# Minibinder variants against a Nocardioides acetyltransferase

The surface this binder covers on a Nocardioides acetyltransferase runs from a glycine-rich loop and a largely nonpolar pocket, past a histidine and the helix that follows it, to a patch of loops carrying valine and leucine. The 88-residue minibinder meets it mainly with its second and third helices.

Target sequence: MSQQMIAKQRLALVGGGGFGREILDIVDAINAVAPSRAHIEVVGVFDDGQPDRKLLASYDVEHAGTVSDLLDLPDEVSVVVGVAHPYTRSRLVKAVGHRARLTLVHPTATVGRAVRIGRGAVVCSHVSIANHVVIGDDTQIGANSTIGHDCRVGSCVTISPLVAVSGNISLGNGSFLGTGASFKQGLVIGANAVVGSGAAVTQDVEPDTTVVGVPAKPLP

Starting binder sequence: MSLEEKIIEFLKLMQEIPEEPQQFAKYLADEVEFMKGDIEAIEHLYKIARGMLKSEIQQYGGEGTPKVKRQQELLKEIKEAIEEEKKK

The predicted pose of the binder on its target:
């Protein structure tokens, strides 16, 4: 073998918990279908707590330090924030500063025509994104969720698995959509809104409001 | 118990039943250390936790069980602790 001509994409992962490990699974899936020159190399996991070192070792990665330690890495190392809590993720994105954030799309996801996906976004397995959808920075879309045509999804949104977002929906920054929620088309979901698991949302949701149930109604 | 420990116990109880919607509670429990000292993040987590429990009760029942009673107690204590921290 003569010479490696292209350096691998190097990635630091913030968060060594369960969602962080799902990001490691996405990286493995991407690498399984990509040529070796386009492989992503995870250089370490950065976590302010004590992630399970044996679980990380099973991915051939280590807990390399705290989030502030990540700032000492070479500038060419990209980052992804593998933290599912939307407010906490937004804060961590600010903490990593100007460092490039890598967008990850699982190979089994389908992406329609004229879709834009922001920096640091994570699209999990078997997600379907229809045409003319805009996904903001650092938004995470859980496995088997669907995003209908012409949706505008904000930044730092967390969409849990098995969510059905119908067409022409606006999702405000920092909103959280619980597992199995469904949405009537054409709704506006306000910033930092919380939609409970299994909720059937039939009306707009005000910012900073939590709605639950079938049909979804505000909690006081 | 500290505020963080109450949150972790709530999320561990959320993971017990029902099986399907609880994956996210596991993620949040692993992430609490990032929220230490950040009362706004903890307050946002509290809103999610409240929604999770209400949705579980509506879908699966369980009011009156020791598990749900403990979770309701923890939510009350968490809310009170958040309000105390915001007054500082």
């Amino acid at each position: 073998m003569s010479q490696q001509m292209i350096a691998k994409q190097r990635l630091a992962l913030v968060g060594g918990g369960g969602f962080g490990r799902e990001i490691l699974d996405i990286v493995d899936a991407i690498n399984a279908v990509a040529p070796s020159r386009a492989h992503i190399e995870v250089v370490g996991v950065f976590d302010d707590g004590q992630p399970d070192r044996k679980l990380l070792a099973s991915y051939d990665v280590e807990h390399a330090g705290t989030v502030s330690d990540l700032l000492d890495l070479p500038d060419e190392v990209s980052v992804v924030v593998g933290v599912a809590h939307p407010y906490t993720r937004s804060r961590l994105v600010k903490a990593v500063g100007h460092r490039a954030r890598l967008t990850l799309v699982h190979p089994t996801a389908t992406v329609g025509r004229a879709v834009r996906i922001g920096r640091g976004a994570v699209v999990c397995s078997h997600v379907s994104i229809a045409n003319h959808v805009v996904i903001g920075d650092d938004t995470q879309i859980g496995a088997n969720s669907t995003i209908g045509h012409d949706c505008r999804v904000g930044s730092c949104v967390t969409i849990s698995p098995l969510v059905a977002v119908s067409g022409n929906i606006s999702l405000g920054n920092g909103s959280f959509l619980g597992t199995g929620a469904s949405f009537k088309q054409g709704l506006v979901i306000g910033a930092n809104a919380v939609v409970g698991s299994g909720a059937a949302v039939t009306q707009d949701v005000e910012p900073d409001t939590t709605v639950v149930g079938v049909p979804a109604k505000p909690l006081p | 118990m500290s505020l963080e420990e109450k949150i972790i116990e709530f999320l561990k109880l959320m993971q017990e039943i029902p099986e399907e919607p609880q994956q996210f509670a596991k993620y949040l429990a692993d992430e609490v250390e990032f929220m230490k000292g950040d009362i706004e993040a903890i307050e946002h987590l509290y809103k999610i936790a409240r929604g999770m429990l209400k949705s579980e009760i509506q879908q699966y029942g369980g009011e009156g069980t020791p598990k749900v009673k403990r979770q309701q107690e923890l939510l009350k204590e968490i809310k009170e602790a958040i309000e105390e921290e915001k007054k500082k």

All structures and binding effects here are computed predictions, not experimental measurements. Each variant is made from the best design so far, called the template, and compared with it. Replacements are always in the binder.

Variant 1. Changing glutamate 20 to aspartate, aspartate 30 to glutamate and histidine 44 to lysine is predicted to destabilize the complex greatly. In the template, Asp30 hydrogen-bonds to the backbone of target Gly18, His44 hydrogen-bonds to target His85, and Glu20 only grazes the surface. The variant cannot be placed reliably, and no single replacement can be blamed.

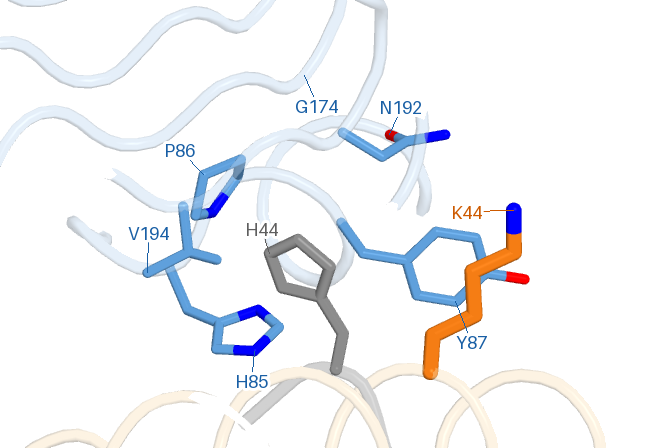
Histidine 44 (old side chain, gray) to lysine (new, orange), with target residues including His85, Pro86 and Tyr87 in blue. The close-ups each come from a single predicted structure, whose polar contacts are dashed; the text follows the consensus of the predictions, so the two can differ.

Variant 2. With glutamate 20 to serine, tyrosine 27 to histidine and leucine 45 to serine, the design is far less likely to bind, by the model. The template's Tyr27 lies against target Gly18, Phe19 and Ala84 and hydrogen-bonds to Glu22, while its Leu45 meets target His85. Shrinking both may remove important support, but there is no dependable structure to check.

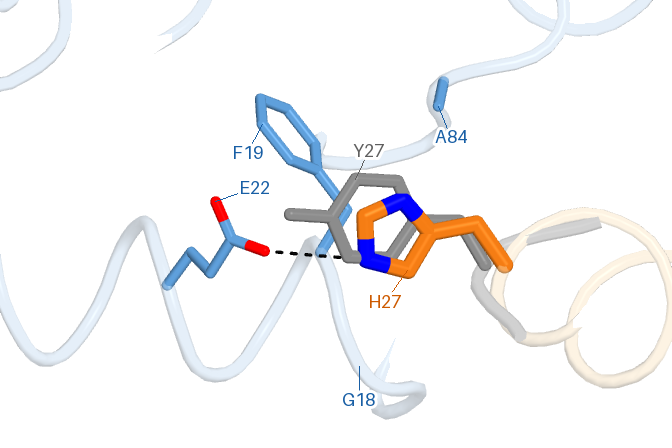
Tyrosine 27 to histidine, with target Gly18, Phe19, Glu22 and Ala84.

Variant 3. Glutamate 40 to aspartate leaves predicted binding essentially unchanged, so the template stays. The shorter acid still touches target Tyr87 but loses its hydrogen bond to it, suggesting that this bond contributes little.

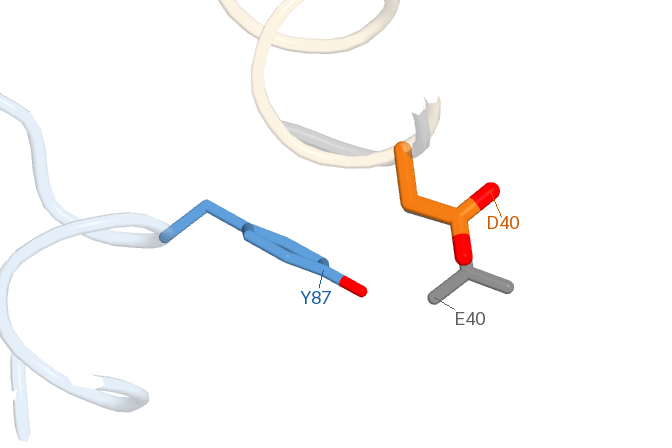
Glutamate 40 to aspartate, beside target Tyr87.

Variant 4. Proline 21 to asparagine is predicted to stabilize the complex. Proline, at the start of the second helix, only brushes target Ser197, whereas asparagine forms a hydrogen bond with it. That polar partnership may explain the gain, and this variant becomes the template.

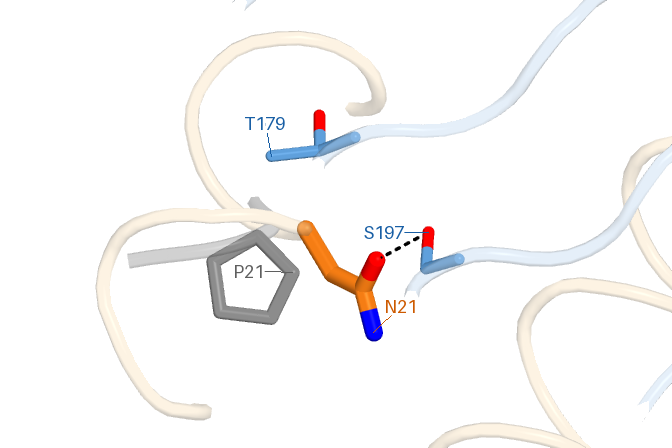
Proline 21 to asparagine, with target Thr179 and Ser197.

Variant 5. Lysine 54 to valine makes no appreciable difference to predicted binding, and the template stays. Both side chains rest against target Val212 and Leu219, so the contact probably relies on lysine's carbon chain more than its charge.

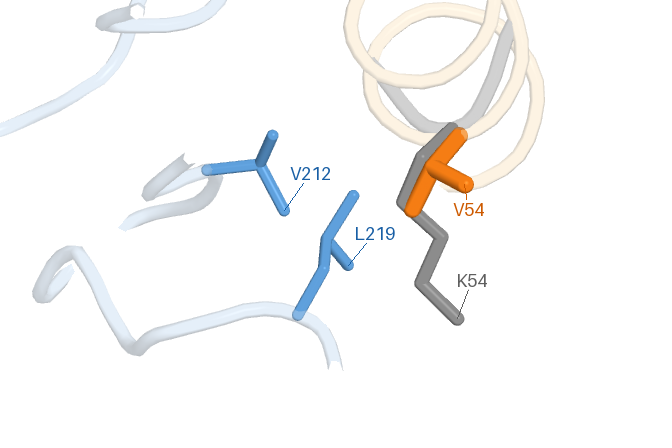
Lysine 54 to valine, with target Val212 and Leu219.

Variant 6. Alanine 41 to leucine is expected to give a much weaker binder. Alanine sits against target Tyr87, and leucine also reaches Thr88 and Arg91. However, the binder's neighboring Glu40 loses its hold on target Tyr87, which suggests that the extra bulk crowds a closely fitted spot.

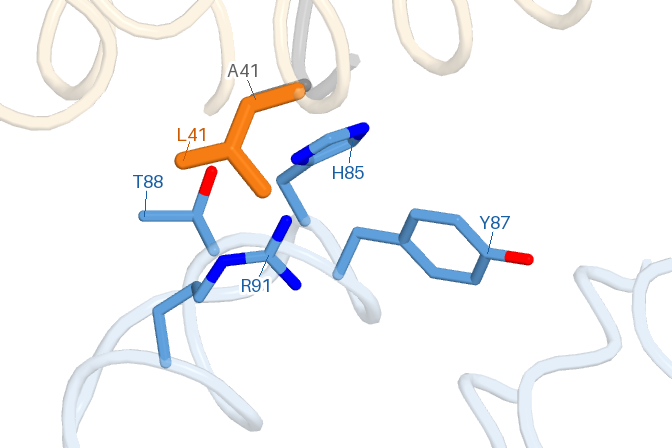
Alanine 41 to leucine, with target His85, Tyr87, Thr88 and Arg91.

Variant 7. Changing glycine 51 to isoleucine reduces predicted binding. Glycine makes only faint contact, while isoleucine presses into a target patch that includes Val194, Thr210 and Val212. The binder's Ser55 loses its hydrogen bond to the backbone of target Ser197, perhaps because the branched side chain props the third helix away.

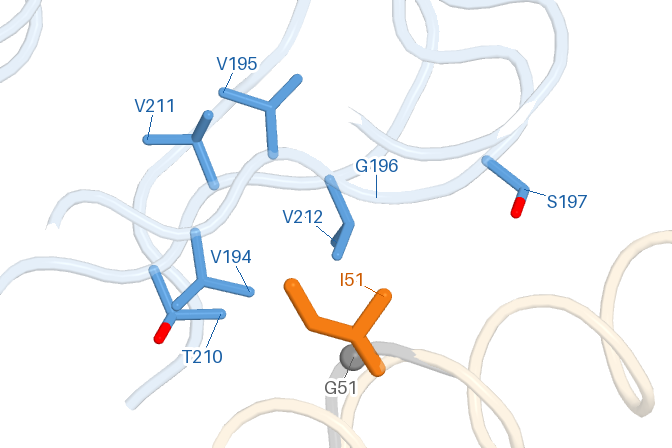
Glycine 51 to isoleucine, with target residues including Val194, Ser197, Thr210 and Val212.

Variant 8. Isoleucine 48 to glutamine is predicted to destabilize the complex. Glutamine keeps the contacts with target Phe176 and Val194 and adds a hydrogen bond to His85, but the binder's Asn21 loses its bond to target Ser197. A polar amide probably suits this greasy patch less well than isoleucine does.

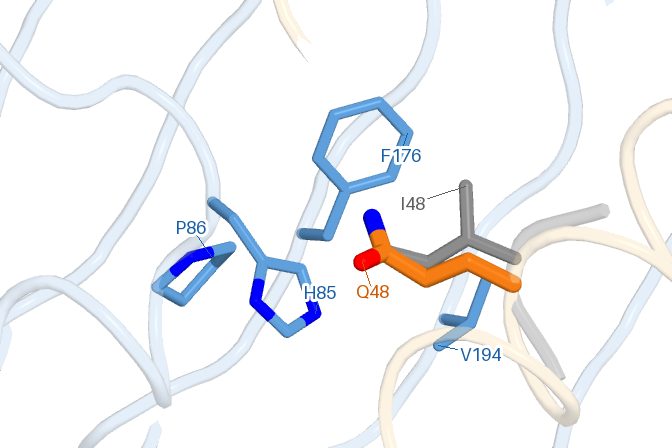
Isoleucine 48 to glutamine, with target His85, Pro86, Phe176 and Val194.

Variant 9. After phenylalanine 34 to arginine, predicted binding is sharply reduced. The ring fills a target pocket lined by Val14, Gly15, Asp47, Asp48, Val83, Thr88 and Leu92. Arginine forms a salt bridge with Asp47 and still touches Val83, but gives up the rest. The charge pair apparently cannot repay the lost nonpolar packing.

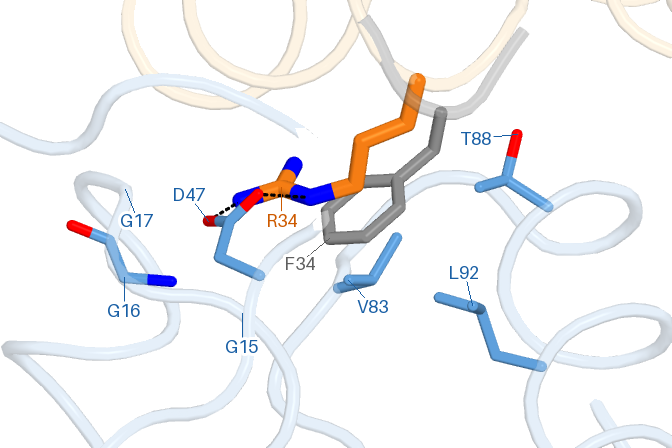
Phenylalanine 34 to arginine, with target residues including Asp47, Val83, Thr88 and Leu92.

Variant 10. Phenylalanine 34 to histidine makes the design less likely to bind, by the model. Histidine hydrogen-bonds to target Asp47 and retains Asp48, Thr88 and Leu92 as neighbors, but loses Val14, Gly15 and Val83. A smaller, polar ring seems to fill the pocket only partly, which would fit a milder penalty than arginine's.

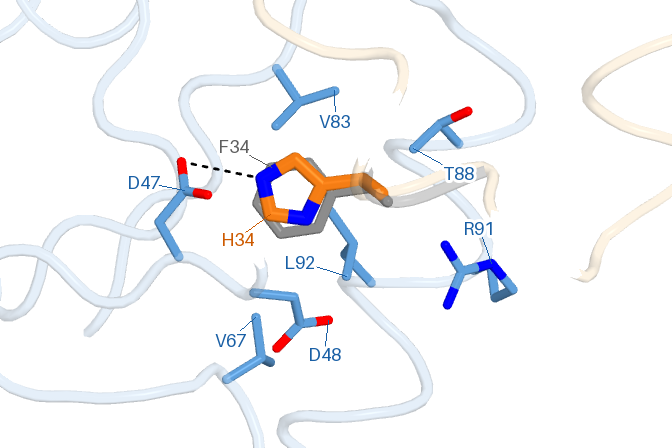
Phenylalanine 34 to histidine, with target residues including Asp47, Asp48, Thr88 and Leu92.

Variant 11. Alanine 41 to tyrosine is predicted to destabilize the complex severely. No trustworthy bound arrangement emerges, so the new contacts are unknown. Together with the leucine result, this suggests that there is little room where the binder's Ala41 faces target Tyr87.

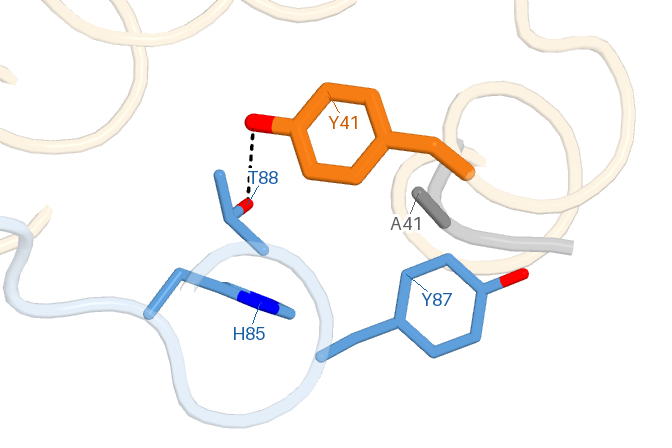
Alanine 41 to tyrosine, with target His85, Tyr87 and Thr88.

Variant 12. With leucine 28 to glutamine, the design is expected to be a weaker binder. Either residue touches target His85, but the binder's His44 now loses both its packing and its hydrogen bond with that histidine. Leucine may help hold this cluster in shape.

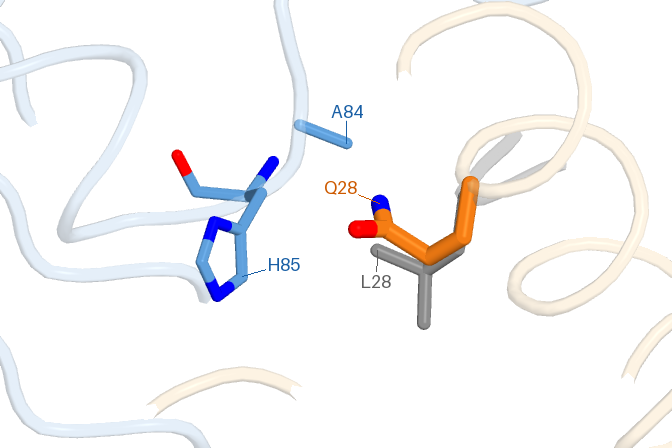
Leucine 28 to glutamine, with target Ala84 and His85.

Variant 13. Combining phenylalanine 24 to methionine, glycine 51 to alanine and lysine 54 to valine improves predicted binding, and all three enter the template. Flexible methionine stays against target Phe176 and trades Ala84 and Thr158 for Ser160. Alanine lightly touches the patch around target Val194, and valine keeps contact with target Leu219. The valine was neutral alone, which points toward the other replacements or the combination, without singling one out.

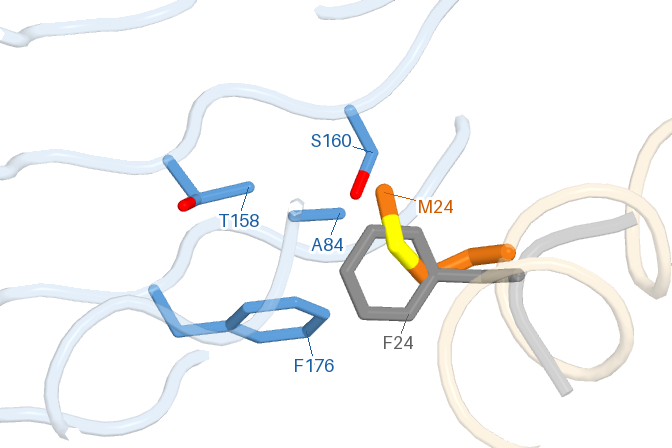
Phenylalanine 24 to methionine, with target Ala84, Thr158, Ser160 and Phe176.

Variant 14. For tyrosine 60 to histidine, predicted binding is about the same, and the replacement is not kept. Neither side chain makes lasting contact with the target from this spot late in the third helix.

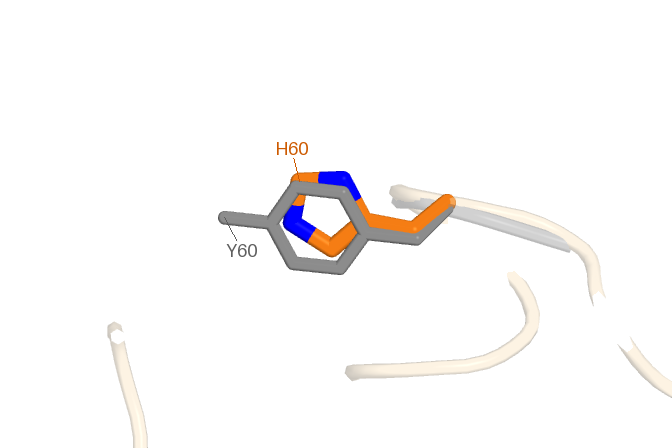
Tyrosine 60 to histidine, with no target residue close enough to draw.

Variant 15. Glutamine 58 to isoleucine leaves predicted binding practically unchanged. A glancing approach to target Val212 and Gly213 becomes firmer nonpolar contact with Val212. That seems to be worth little at the edge of the interface, and the template keeps glutamine.

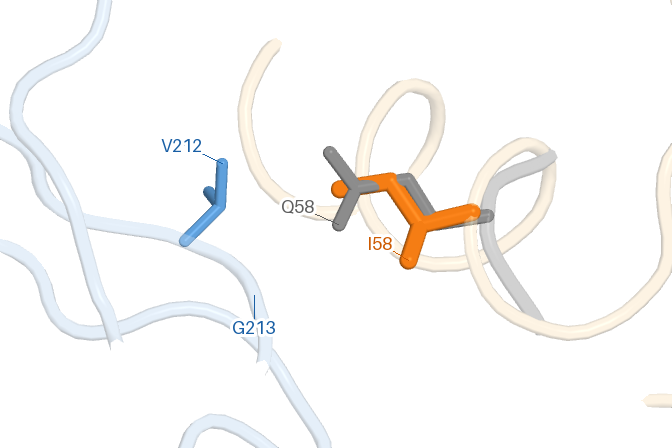
Glutamine 58 to isoleucine, with target Val212 and Gly213.

Variant 16. Glutamate 19 to glycine makes the design more likely to bind, by the model, and is carried forward. Neither residue steadily touches the target, though the binder's Val54 gains contact with target Val212. The contacts do not really explain the result; glycine may let the loop before the second helix settle more comfortably.

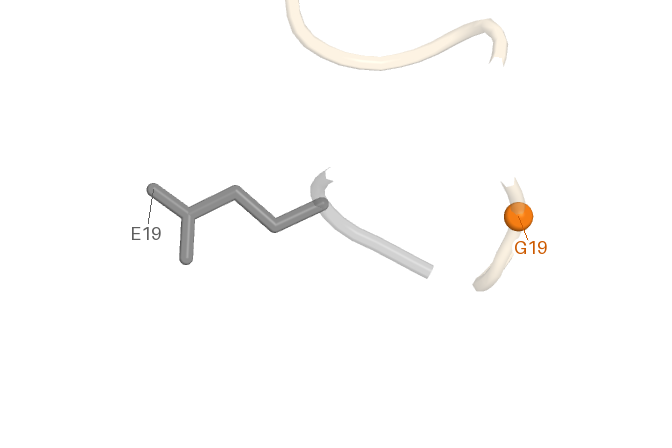
Glutamate 19 to glycine, with the old binder laid onto the new pose and no target residue close enough to draw.

Variant 17. Shortening glutamate 31 to aspartate has no clear effect on predicted binding, so the template stays. Both acids hydrogen-bond to the backbone of target Ala84 and His85 and lie against Val83. Preserving those bonds may be what matters, even as nearby packing shifts.

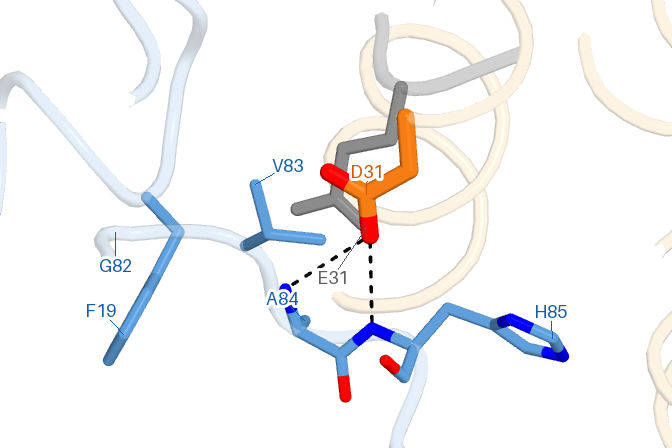
Glutamate 31 to aspartate, with target residues including Val83, Ala84 and His85.

Variant 18. Together, glutamate 31 to glutamine, glutamate 33 to lysine and alanine 41 to lysine are expected to give a far weaker binder. The variant has no reliable placement, so any explanation rests on the template's contacts. The replacements neutralize an acid that bonds to the target's backbone, put a positive charge by target Asp48 and add bulk against target Tyr87. Crowding at binder position 41 would fit earlier results, but the effects cannot be separated.

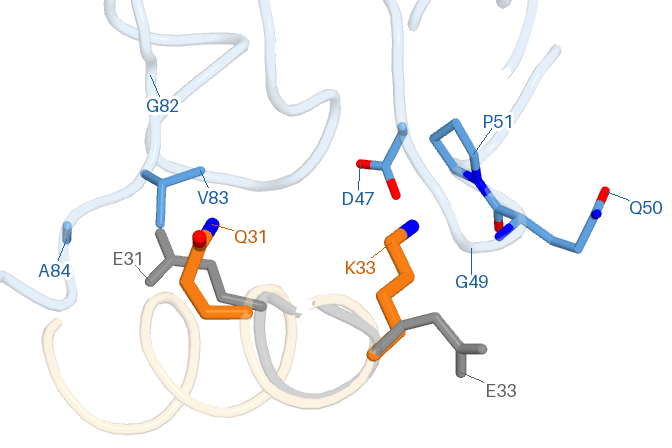
Glutamate 31 to glutamine and glutamate 33 to lysine, laid onto the earlier design's pose, with target residues including Asp47, Gly49, Val83 and Ala84.

The best design overall is variant 16, which carries glutamate 19 to glycine, proline 21 to asparagine, phenylalanine 24 to methionine, glycine 51 to alanine and lysine 54 to valine. It is expected to be a much stronger binder than the starting design, and its interface is modelled with confidence.

Final binder sequence: MSLEEKIIEFLKLMQEIPGENQQMAKYLADEVEFMKGDIEAIEHLYKIARAMLVSEIQQYGGEGTPKVKRQQELLKEIKEAIEEEKKK

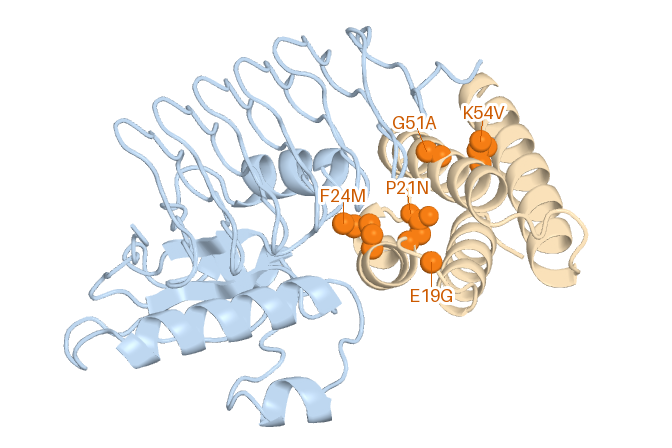
The whole final complex, with the target in pale blue, the binder in pale orange and side chains that differ from the start as orange spheres.

On the binder's second helix, the predictions favor a nonpolar aromatic ring at position 34, filling the pocket around target Val83 and Leu92, and leucine at 28, beside target His85. Either acid serves at 31 to engage the target's backbone, and asparagine at 21 supplies a hydrogen bond to target Ser197. The best design also retains Tyr27 and Asp30 along the target's glycine-rich loop, and His44 and Leu45 at target His85, though these were only changed in groups.

On the third helix, the predictions favor a small residue at 41 and a hydrophobic one at 48, facing target Phe176 and Val194. Alanine at 51 is favored in combination with the binder's Met24 and Val54, and glycine suits loop position 19. Positions 40, 54, 58 and 60 tolerate the replacements tried. The changes to avoid are bulky side chains at 41 or 51 and polar or charged ones at 28, 34 or 48, even when they bring an extra contact, hydrogen bond or salt bridge.